# Fitting an antibody to a greasy helix with charged edges

A binder for this site on an acyl carrier protein from Actinomycetes faces a mixed surface. Exposed valines and leucines run along a helix, with acidic and basic side chains close beside them. Covering the greasy part takes water away from those charged neighbours, which then need either a polar partner or room to stay wet.

Target sequence: MSADRPDSGVDLIADILADLLDLESEQVTADTPLTAIDGWDSVNALRVLVYLERSSGASVDYERFTAATTVADLAALVAPVPANEGPVR

Starting antibody Fv: VH: QVQLVQSGAEVKKPGASVKVSCKASGYNFTYYLINWVRQATGQGLEWMGWILPFNGDTGYAQKFQGRVTMTRNTSISTAYMELSSLRSEDTAVYYCAREELLTPDPYFDYWGQGTTVTVSS VL: QSVLTQPPSVSAAPGQKVTISCSGSSSNIGSSGVSWYQQLPGTAPKLLIYDNNKRPSGIPDRFSGSKSGTSATLGITGLQTGDEADYYCGTGDKSEPKSTVFGGGTKLTVL

The predicted pose of the binder on its target:
């Protein structure tokens, strides 16, 4: 089984969206298109980007961010690099 | 620390255009909105619109749609507001103000010193 | 003219308390956080309160804010002559996303 569950990163993104856009996090799933999110626009996209960078402590890949179309795509930006599914560290 | 420094006073004739600059320092210019707000003598604050320096997107108050253009040059951390087809009613002090992004609601935490624009025949 | 309604003026003596009201609607104050700005004579506005009741660094705690329904209130205690200024409320408006609306301003006179 993969080390990451798909919904852990999605839950993070949903919490960020709820905080920034004043909506319920339960309204958001991995397959949710970003354009379907009430209030999604370029300003709120940048707010999410800045929030992600500050919460993760690392720079978010801007090209991957701008290419994102779903919540899952955003969740992938904060997931650890899956170098191997190796043993516990 | 955070500073917004605006260009100097302007005197214009009706029908002309004016372009006011707002140079930012002390923070990451592309991570905050810049709003423009004007104030006629003895009057209240009137919001004109915003620019997102990150990508150049704008939102204009309906009253100014078609007459206002907001731009920026990220390499020199400077925002611009251009108002065309000036009328005497456009005589005001024009402010730039920074808007915090990481809260859901707008507030303007730092303001430029203001630029007086006088429109007279 | 102004979307948010403020009294045009208030006055009080040094050391007293004053409140300044800001009335709006469900689309603005009822749905968005309120900010307050002080404008001393001849100067730019300065942020006093954001998100209804939060103070930025450097604003003394004698300035306070609150919101109930579609109304907001700025409170100033221990009035000083240097508090004589115009005060504006501001907020978002859900009927025009990403827009900002201001009150008409309140002139505070300190005896």
């Amino acid at each position: 089984m993969s080390a990451d569950r798909p919904d852990s990163g999605v839950d993070l993104i949903a919490d960020i969206l709820a905080d920034l856009l004043d909506l319920e996090s339960e309204q958001v799933t991995a397959d949710t298109p970003l354009t379907a999110i009430d209030g999604w626009d370029s300003v709120n996209a940048l707010r999410v980007l800045v929030y992600l960078e500050r919460s993760s402590g690392a720079s978010v890949d801007y090209e991957r961010f701008t290419a994102a179309t779903t919540v899952a795509d955003l969740a992938a930006l904060v997931a650890p690099v899956p170098a191997n599914e190796g043993p516990v560290r | 620390q955070v500073q917004l420094v605006q260009s100097g006073a302007e005197v214009k004739k009706p029908g002309a255009s004016v372009k006011v600059s707002c140079k930012a320092s002390g923070y990451n210019f592309t991570y905050y909105l810049i709003n423009w707000v004007r104030q006629a003598t003895g009057q209240g604050l009137e919001w004109m619109g915003w620019i997102l320096p990150f990508n150049g997107d704008t939102g204009y108050a309906q009253k100014f749609q078609g007459r206002v253009t907001m731009t920026r040059n990220t390499s020199i951390s400077t925002a611009y507001m251009e108002l065309s087809s000036l009328r005497s009613e456009d005589t005001a002090v024009y402010y730039c103000a920074r808007e915090e992004l990481l809260t859901p609601d707008p507030y303007f935490d730092y303001w430029g010193q203001g630029t007086t624009v006088t429109v007279s025949s | 003219q102004s979307v948010l309604t403020q009294p045009p003026s208030v006055s009080a003596a040094p050391g007293q308390k004053v409140t300044i009201s800001c009335s709006g609607s469900s689309s603005n104050i009822g749905s968005s956080g309120v900010s307050w700005y002080q404008q001393l004579p001849g100067t730019a506005p300065k942020l006093l309160i954001y998100d209804n009741n939060k103070r930025p660094s450097g604003i003394p705690d004698r300035f306070s804010g609150s919101k109930s329904g579609t109304s907001a209130t700025l409170g100033i205690t221990g009035l000083q002559t240097g508090d004589e200024a115009d005060y504006y409320c501001g907020t978002g408006d859900k009927s025009e996303p990403k827009s900002t609306v201001f009150g008409g301003g309140t002139k505070l006179t300190v005896l």

All structures and outcomes here come from a model's predictions, and none from an experiment. Binder residues carry HC (heavy chain) or LC (light chain), while unprefixed residues are the target's. Numbering is sequential along each chain. Each round mutates the running best, and only improvements carry forward.

## CDR-H1 and other loop positions

Round 1 changes HC Tyr31 to Ala, and the model finds binding about as likely as before. The tyrosine lies against Leu46 and Val50 and hydrogen-bonds to Glu53, whereas alanine only grazes Val50. The ring apparently contributes less than its contacts suggest.

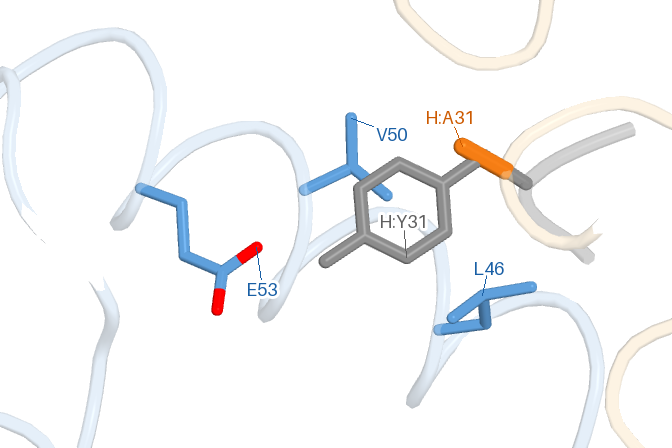
HC Tyr31 to Ala beside Leu46, Val50 and Glu53, with the old side chain gray, the new one orange and target residues blue. Each close-up shows one of several predicted models, with close polar atoms joined by dashes; some don't hold up in repeat predictions, and the text doesn't count them.

Round 2 combines HC Tyr32 to Arg, HC Asp57 to Ser, HC Asp105 to Tyr and LC Lys94 to Thr. By the model, this variant is less likely to bind. Beforehand, HC Asp57 hydrogen-bonds to Ser42, HC Tyr32 brushes Arg54 and LC Lys94 brushes Asp22. The variant cannot be placed reliably, so its contacts offer no explanation.

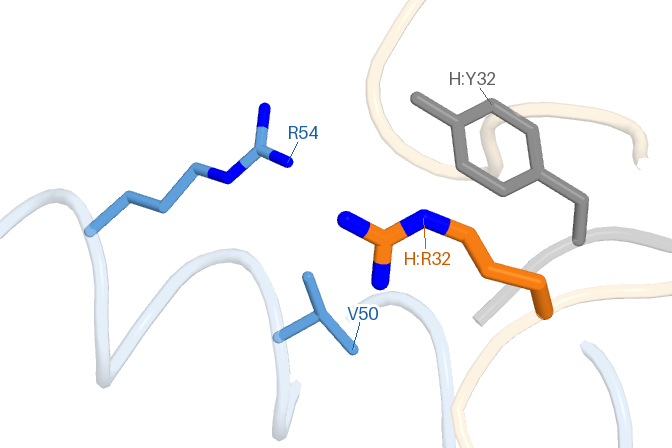
HC Tyr32 to Arg, with Val50 and Arg54.

In round 3, HC Leu33 to Asn lowers the predicted chance of binding. Leucine rests on Val43, and the mutant's position on the target is uncertain. A polar amide is probably a poor partner for valine's methyl groups.

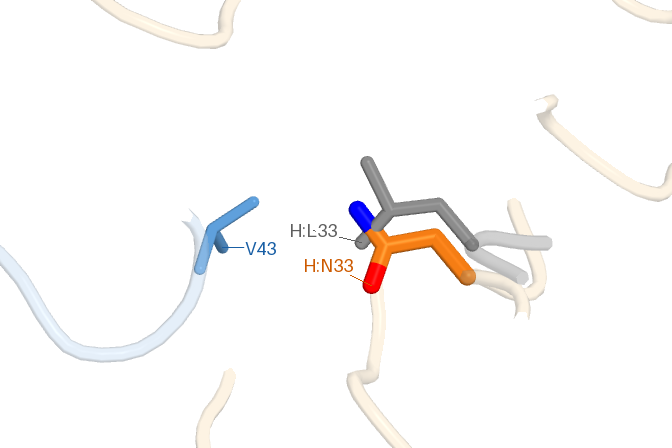
HC Leu33 to Asn, next to Val43.

## CDR-L3 at Asp41

Round 4 changes LC Lys98 to His, making the design far more likely to bind, by the model. Lysine forms a salt bridge with Asp41 and touches Val43. Histidine hydrogen-bonds to Asp41 and sits against both residues. Elsewhere, HC Pro104 meets Leu20, and HC Tyr31 leaves Leu46. The compact ring may fit here better than a flexible lysine, though that hardly explains so large a gain. This becomes the running best.

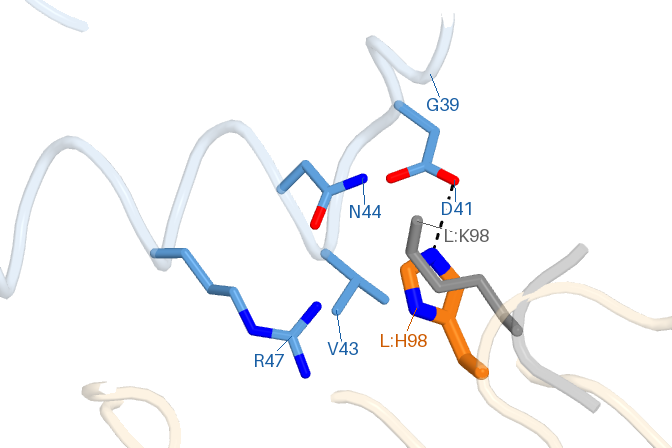
LC Lys98 to His among Asp41, Val43, Asn44 and Arg47.

## CDR-H1 near Val50 and Glu53

With HC Tyr31 to Ser in round 5, the modelled likelihood of binding hardly moves. Tyrosine's packing against Val50 and Glu53 and its hydrogen bond give way to faint contact with Leu46 and Val50. Again the ring seems dispensable.

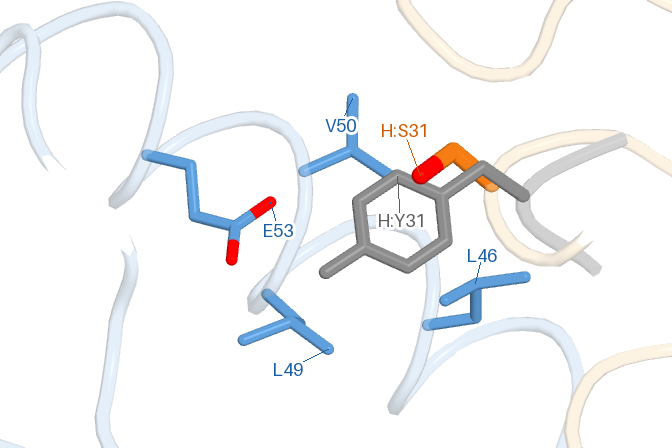
HC Tyr31 to Ser, facing Leu46, Val50 and Glu53.

Round 6 takes HC Tyr31 to Arg, which the model judges more likely to bind. Arginine keeps the Val50 contact and replaces the hydrogen bond to Glu53 with a salt bridge. Its hydrocarbon stem and charged tip plausibly suit this boundary between greasy and acidic surface. The mutation joins the running best.

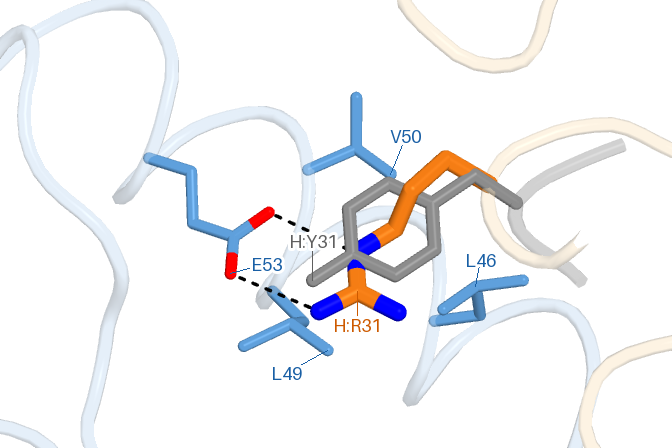
HC Tyr31 to Arg, facing Leu46, Val50 and Glu53.

HC Arg31 to Thr, in round 7, leaves predicted binding about level. Threonine loses the salt bridge and only skims Leu46, Val50 and Tyr62, but HC Asn28 gains a hydrogen bond to Tyr62. That bond may compensate, so the salt bridge looks like one option among others. The running best keeps arginine.

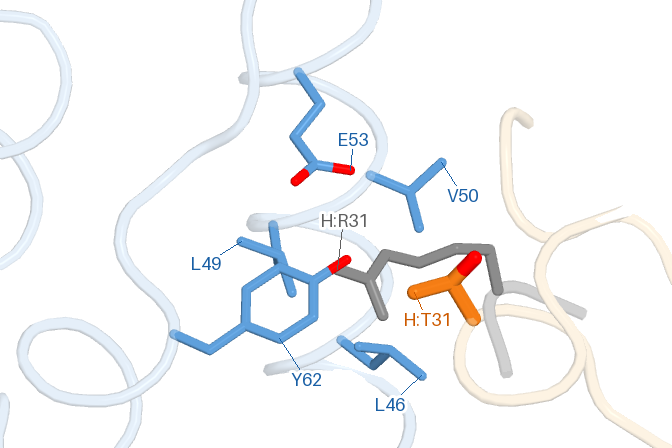
HC Arg31 to Thr, with Leu46, Val50, Glu53 and Tyr62.

## CDR-H2 and CDR-H3 along the helix

Round 8 brings HC Arg31 to Leu, HC Tyr32 to Trp, HC Leu52 to Thr and HC Pro104 to Trp. Binding becomes less likely, according to the model. HC Leu31 covers Leu49 and Val50 but cannot pair with Glu53, and HC Trp32 loses tyrosine's hydrogen bond to Arg54. Where HC Leu52 presses on Ser42, Val43 and Leu46, threonine scarcely reaches Ser42 and Leu46. HC Trp104 keeps the Leu20 contact. Any of these changes could contribute.

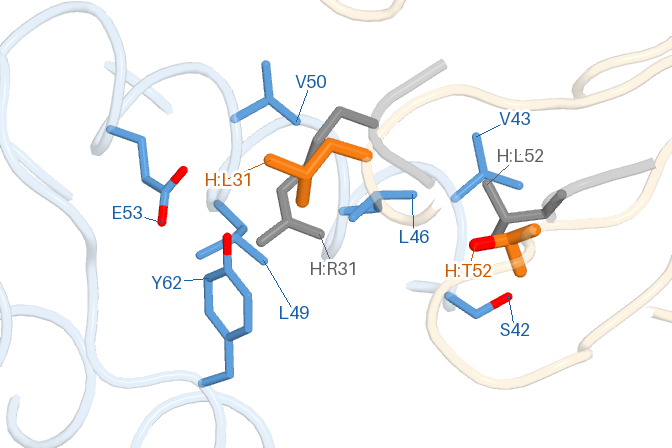
HC Arg31 to Leu and HC Leu52 to Thr, with Ser42, Val43, Leu46, Leu49, Val50 and Glu53.

Round 9, HC Leu101 to Ile, makes no real difference to the prediction. Both isomers contact Leu46 and Arg47 and hydrogen-bond to Arg47 through their backbone. Isoleucine adds Val50, but the HC Glu99 salt bridge to Arg47 disappears, as does packing of HC Leu102 against Arg54 and HC Pro104 against Leu20. The gain and losses may cancel.

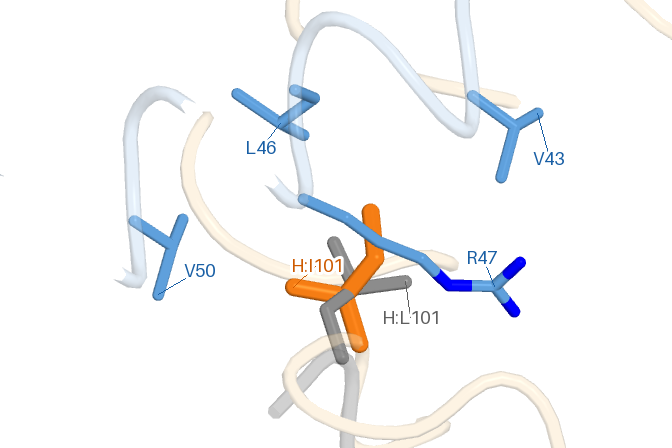
HC Leu101 to Ile beside Val43, Leu46, Arg47 and Val50.

After HC Asn55 to Pro in round 10, the model rates binding about equally likely. A glancing contact with Ser42 vanishes while HC Asp57 settles against that serine. HC Leu33 also slips off Val43, and HC Phe54 off Leu46 and Leu49. The contacts do not explain why this costs so little.

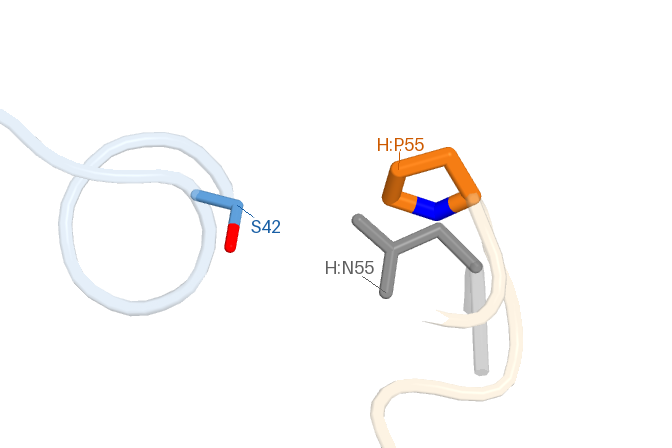
HC Asn55 to Pro, near Ser42.

## The flanks, from Asp41 to Tyr62

Round 11 makes four mutations: HC Phe54 to Ile, HC Leu102 to Asp, LC Pro97 to Ser and LC His98 to Arg. The predicted chance of binding holds steady. HC Ile54 retains Leu46 and Tyr62 but not Leu49, and HC Asp102 gives up leucine's packing against Val50 and Arg54. LC Arg98 keeps Val43, loses Asp41 and brings its positive charge near Arg47, while LC position 97 makes no lasting contact either way. HC Arg31 gains packing against Glu53, which seems too little to explain the tie.

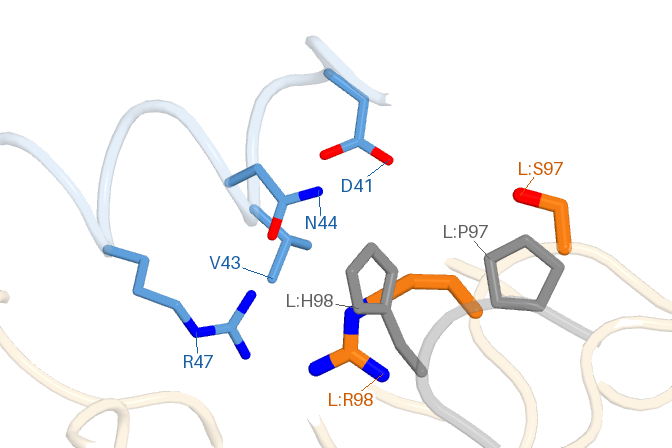
LC His98 to Arg and LC Pro97 to Ser, with Asp41, Val43, Asn44 and Arg47.

Round 12 changes HC Phe54 to Met, giving a design the model finds neither more nor less likely to bind. Methionine holds Leu46 and Tyr62 and releases Leu49. A nonaromatic hydrophobic side chain appears sufficient here.

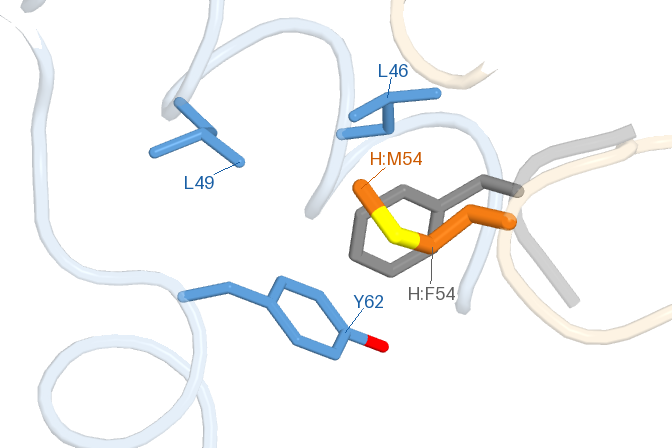
HC Phe54 to Met among Leu46, Leu49 and Tyr62.

Round 13 combines HC Tyr32 to His, HC Trp50 to His, HC Phe54 to Ile and HC Thr103 to Gln. By the model, the result is more likely to bind. HC His32 loses the hydrogen bond to Arg54, HC His50 loosens from Val43 and HC Ile54 drops Leu49, while HC Gln103 preserves a backbone hydrogen bond to Arg47. HC Glu100 also loses its salt bridge to Arg54.

The gains lie elsewhere. HC Arg31 leans on Glu53 and hydrogen-bonds to the Val60 backbone, and HC Asn55 bonds to Ser42. The loops may be seating differently, but no single mutation can take the credit. All four enter the running best.

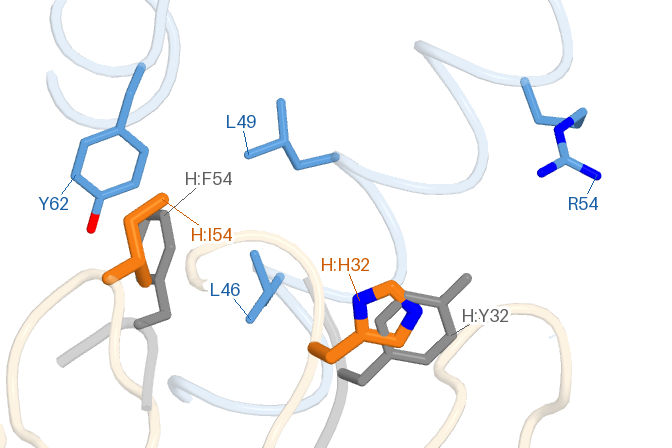
HC Phe54 to Ile and HC Tyr32 to His, with Leu46, Leu49, Arg54 and Tyr62.

In round 14, HC Pro53 to Leu, HC Asn55 to Ile, HC Leu102 to Asp and LC His98 to Arg together reduce the modelled likelihood of binding. HC Leu53 stays clear of the target, and HC Ile55 trades the Ser42 hydrogen bond for contact with Tyr62. HC Asp102 abandons leucine's hold on Val50, Tyr51 and Arg54. LC Arg98 pairs with Asp41 and bonds to Asn44 but lies near the like-charged Arg47. Those last two mutations are tolerated in round 11, so context probably matters, perhaps including HC Arg31 losing its Val60 bond here.

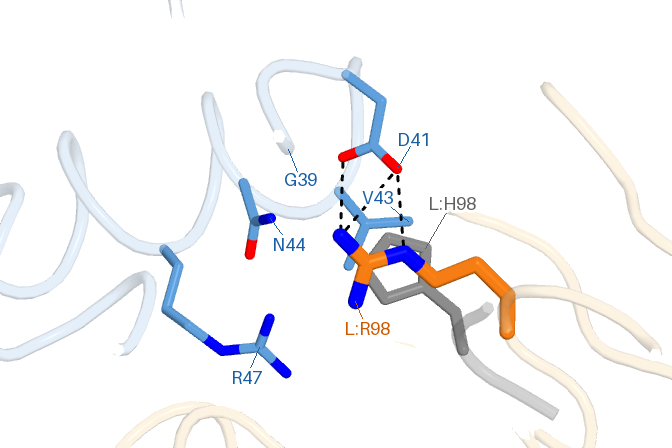
LC His98 to Arg among Asp41, Val43, Asn44 and Arg47.

Round 15 brings HC Leu52 to Asn, HC Ile54 to Met, HC Asp57 to Asn and HC Asp105 to Gly. The model considers this variant far less likely to bind and gives it no dependable placement. In the running best, HC Leu52 spans Ser42, Val43 and Leu46, HC Ile54 meets Leu46 and Tyr62, HC Asp57 bonds to Ser42 and HC Asp105 grazes Arg47. A polar residue at HC position 52 is a plausible cause, echoing round 8, though neither round isolates it.

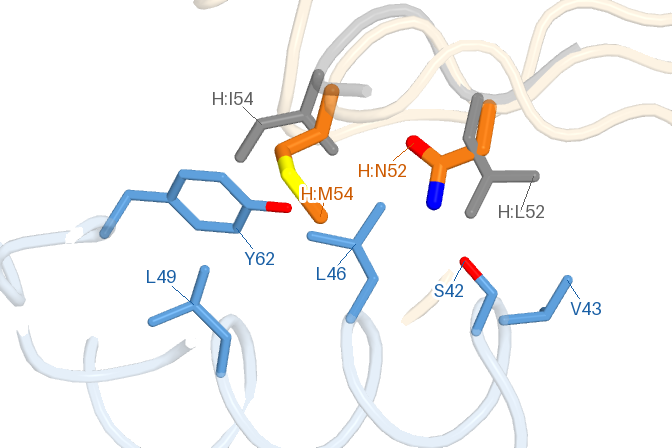
HC Leu52 to Asn and HC Ile54 to Met, laid onto the earlier design's pose beside Ser42, Val43, Leu46, Leu49 and Tyr62.

## The whole interface

The overall best is the round 13 design, which the model places confidently and finds far more likely to bind than the start. It carries HC Arg31, HC His32, HC His50, HC Ile54, HC Gln103 and LC His98.

Its sequence: VH: QVQLVQSGAEVKKPGASVKVSCKASGYNFTRHLINWVRQATGQGLEWMGHILPINGDTGYAQKFQGRVTMTRNTSISTAYMELSSLRSEDTAVYYCAREELLQPDPYFDYWGQGTTVTVSS VL: QSVLTQPPSVSAAPGQKVTISCSGSSSNIGSSGVSWYQQLPGTAPKLLIYDNNKRPSGIPDRFSGSKSGTSATLGITGLQTGDEADYYCGTGDKSEPHSTVFGGGTKLTVL

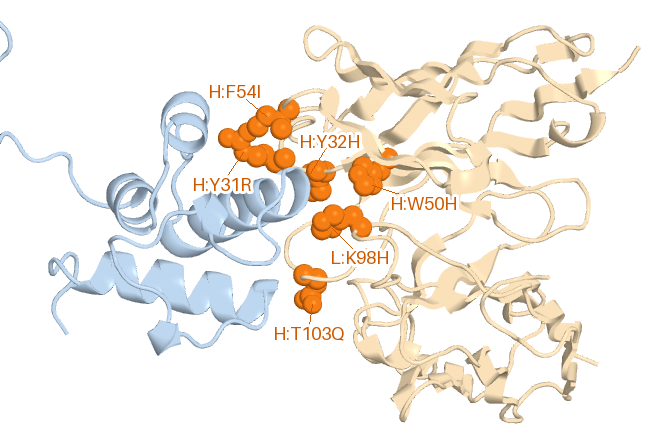
The whole complex, with the target pale blue, the binder pale orange and side chains that differ from the start as orange spheres.

The predictions favor hydrophobic cover for Val43, Leu46 and Val50, supplied by leucines at HC positions 33, 52, 101 and 102. Isoleucine also serves at HC position 101, and HC position 54 accepts Phe, Met or, alongside other mutations, Ile.

Around that center, they favor polar partners. The clearest is LC His98 at Asp41. HC Arg31 suits Glu53, although threonine does about as well. HC Asn55 and HC Asp57 meet Ser42, while HC Glu99 and the HC Gln103 backbone hold Arg47.

Above all, the predictions favor keeping small polar side chains away from the leucine sites over Val43: avoid Asn at HC position 33 and, on the weaker evidence of grouped mutations, Asn or Thr at HC position 52.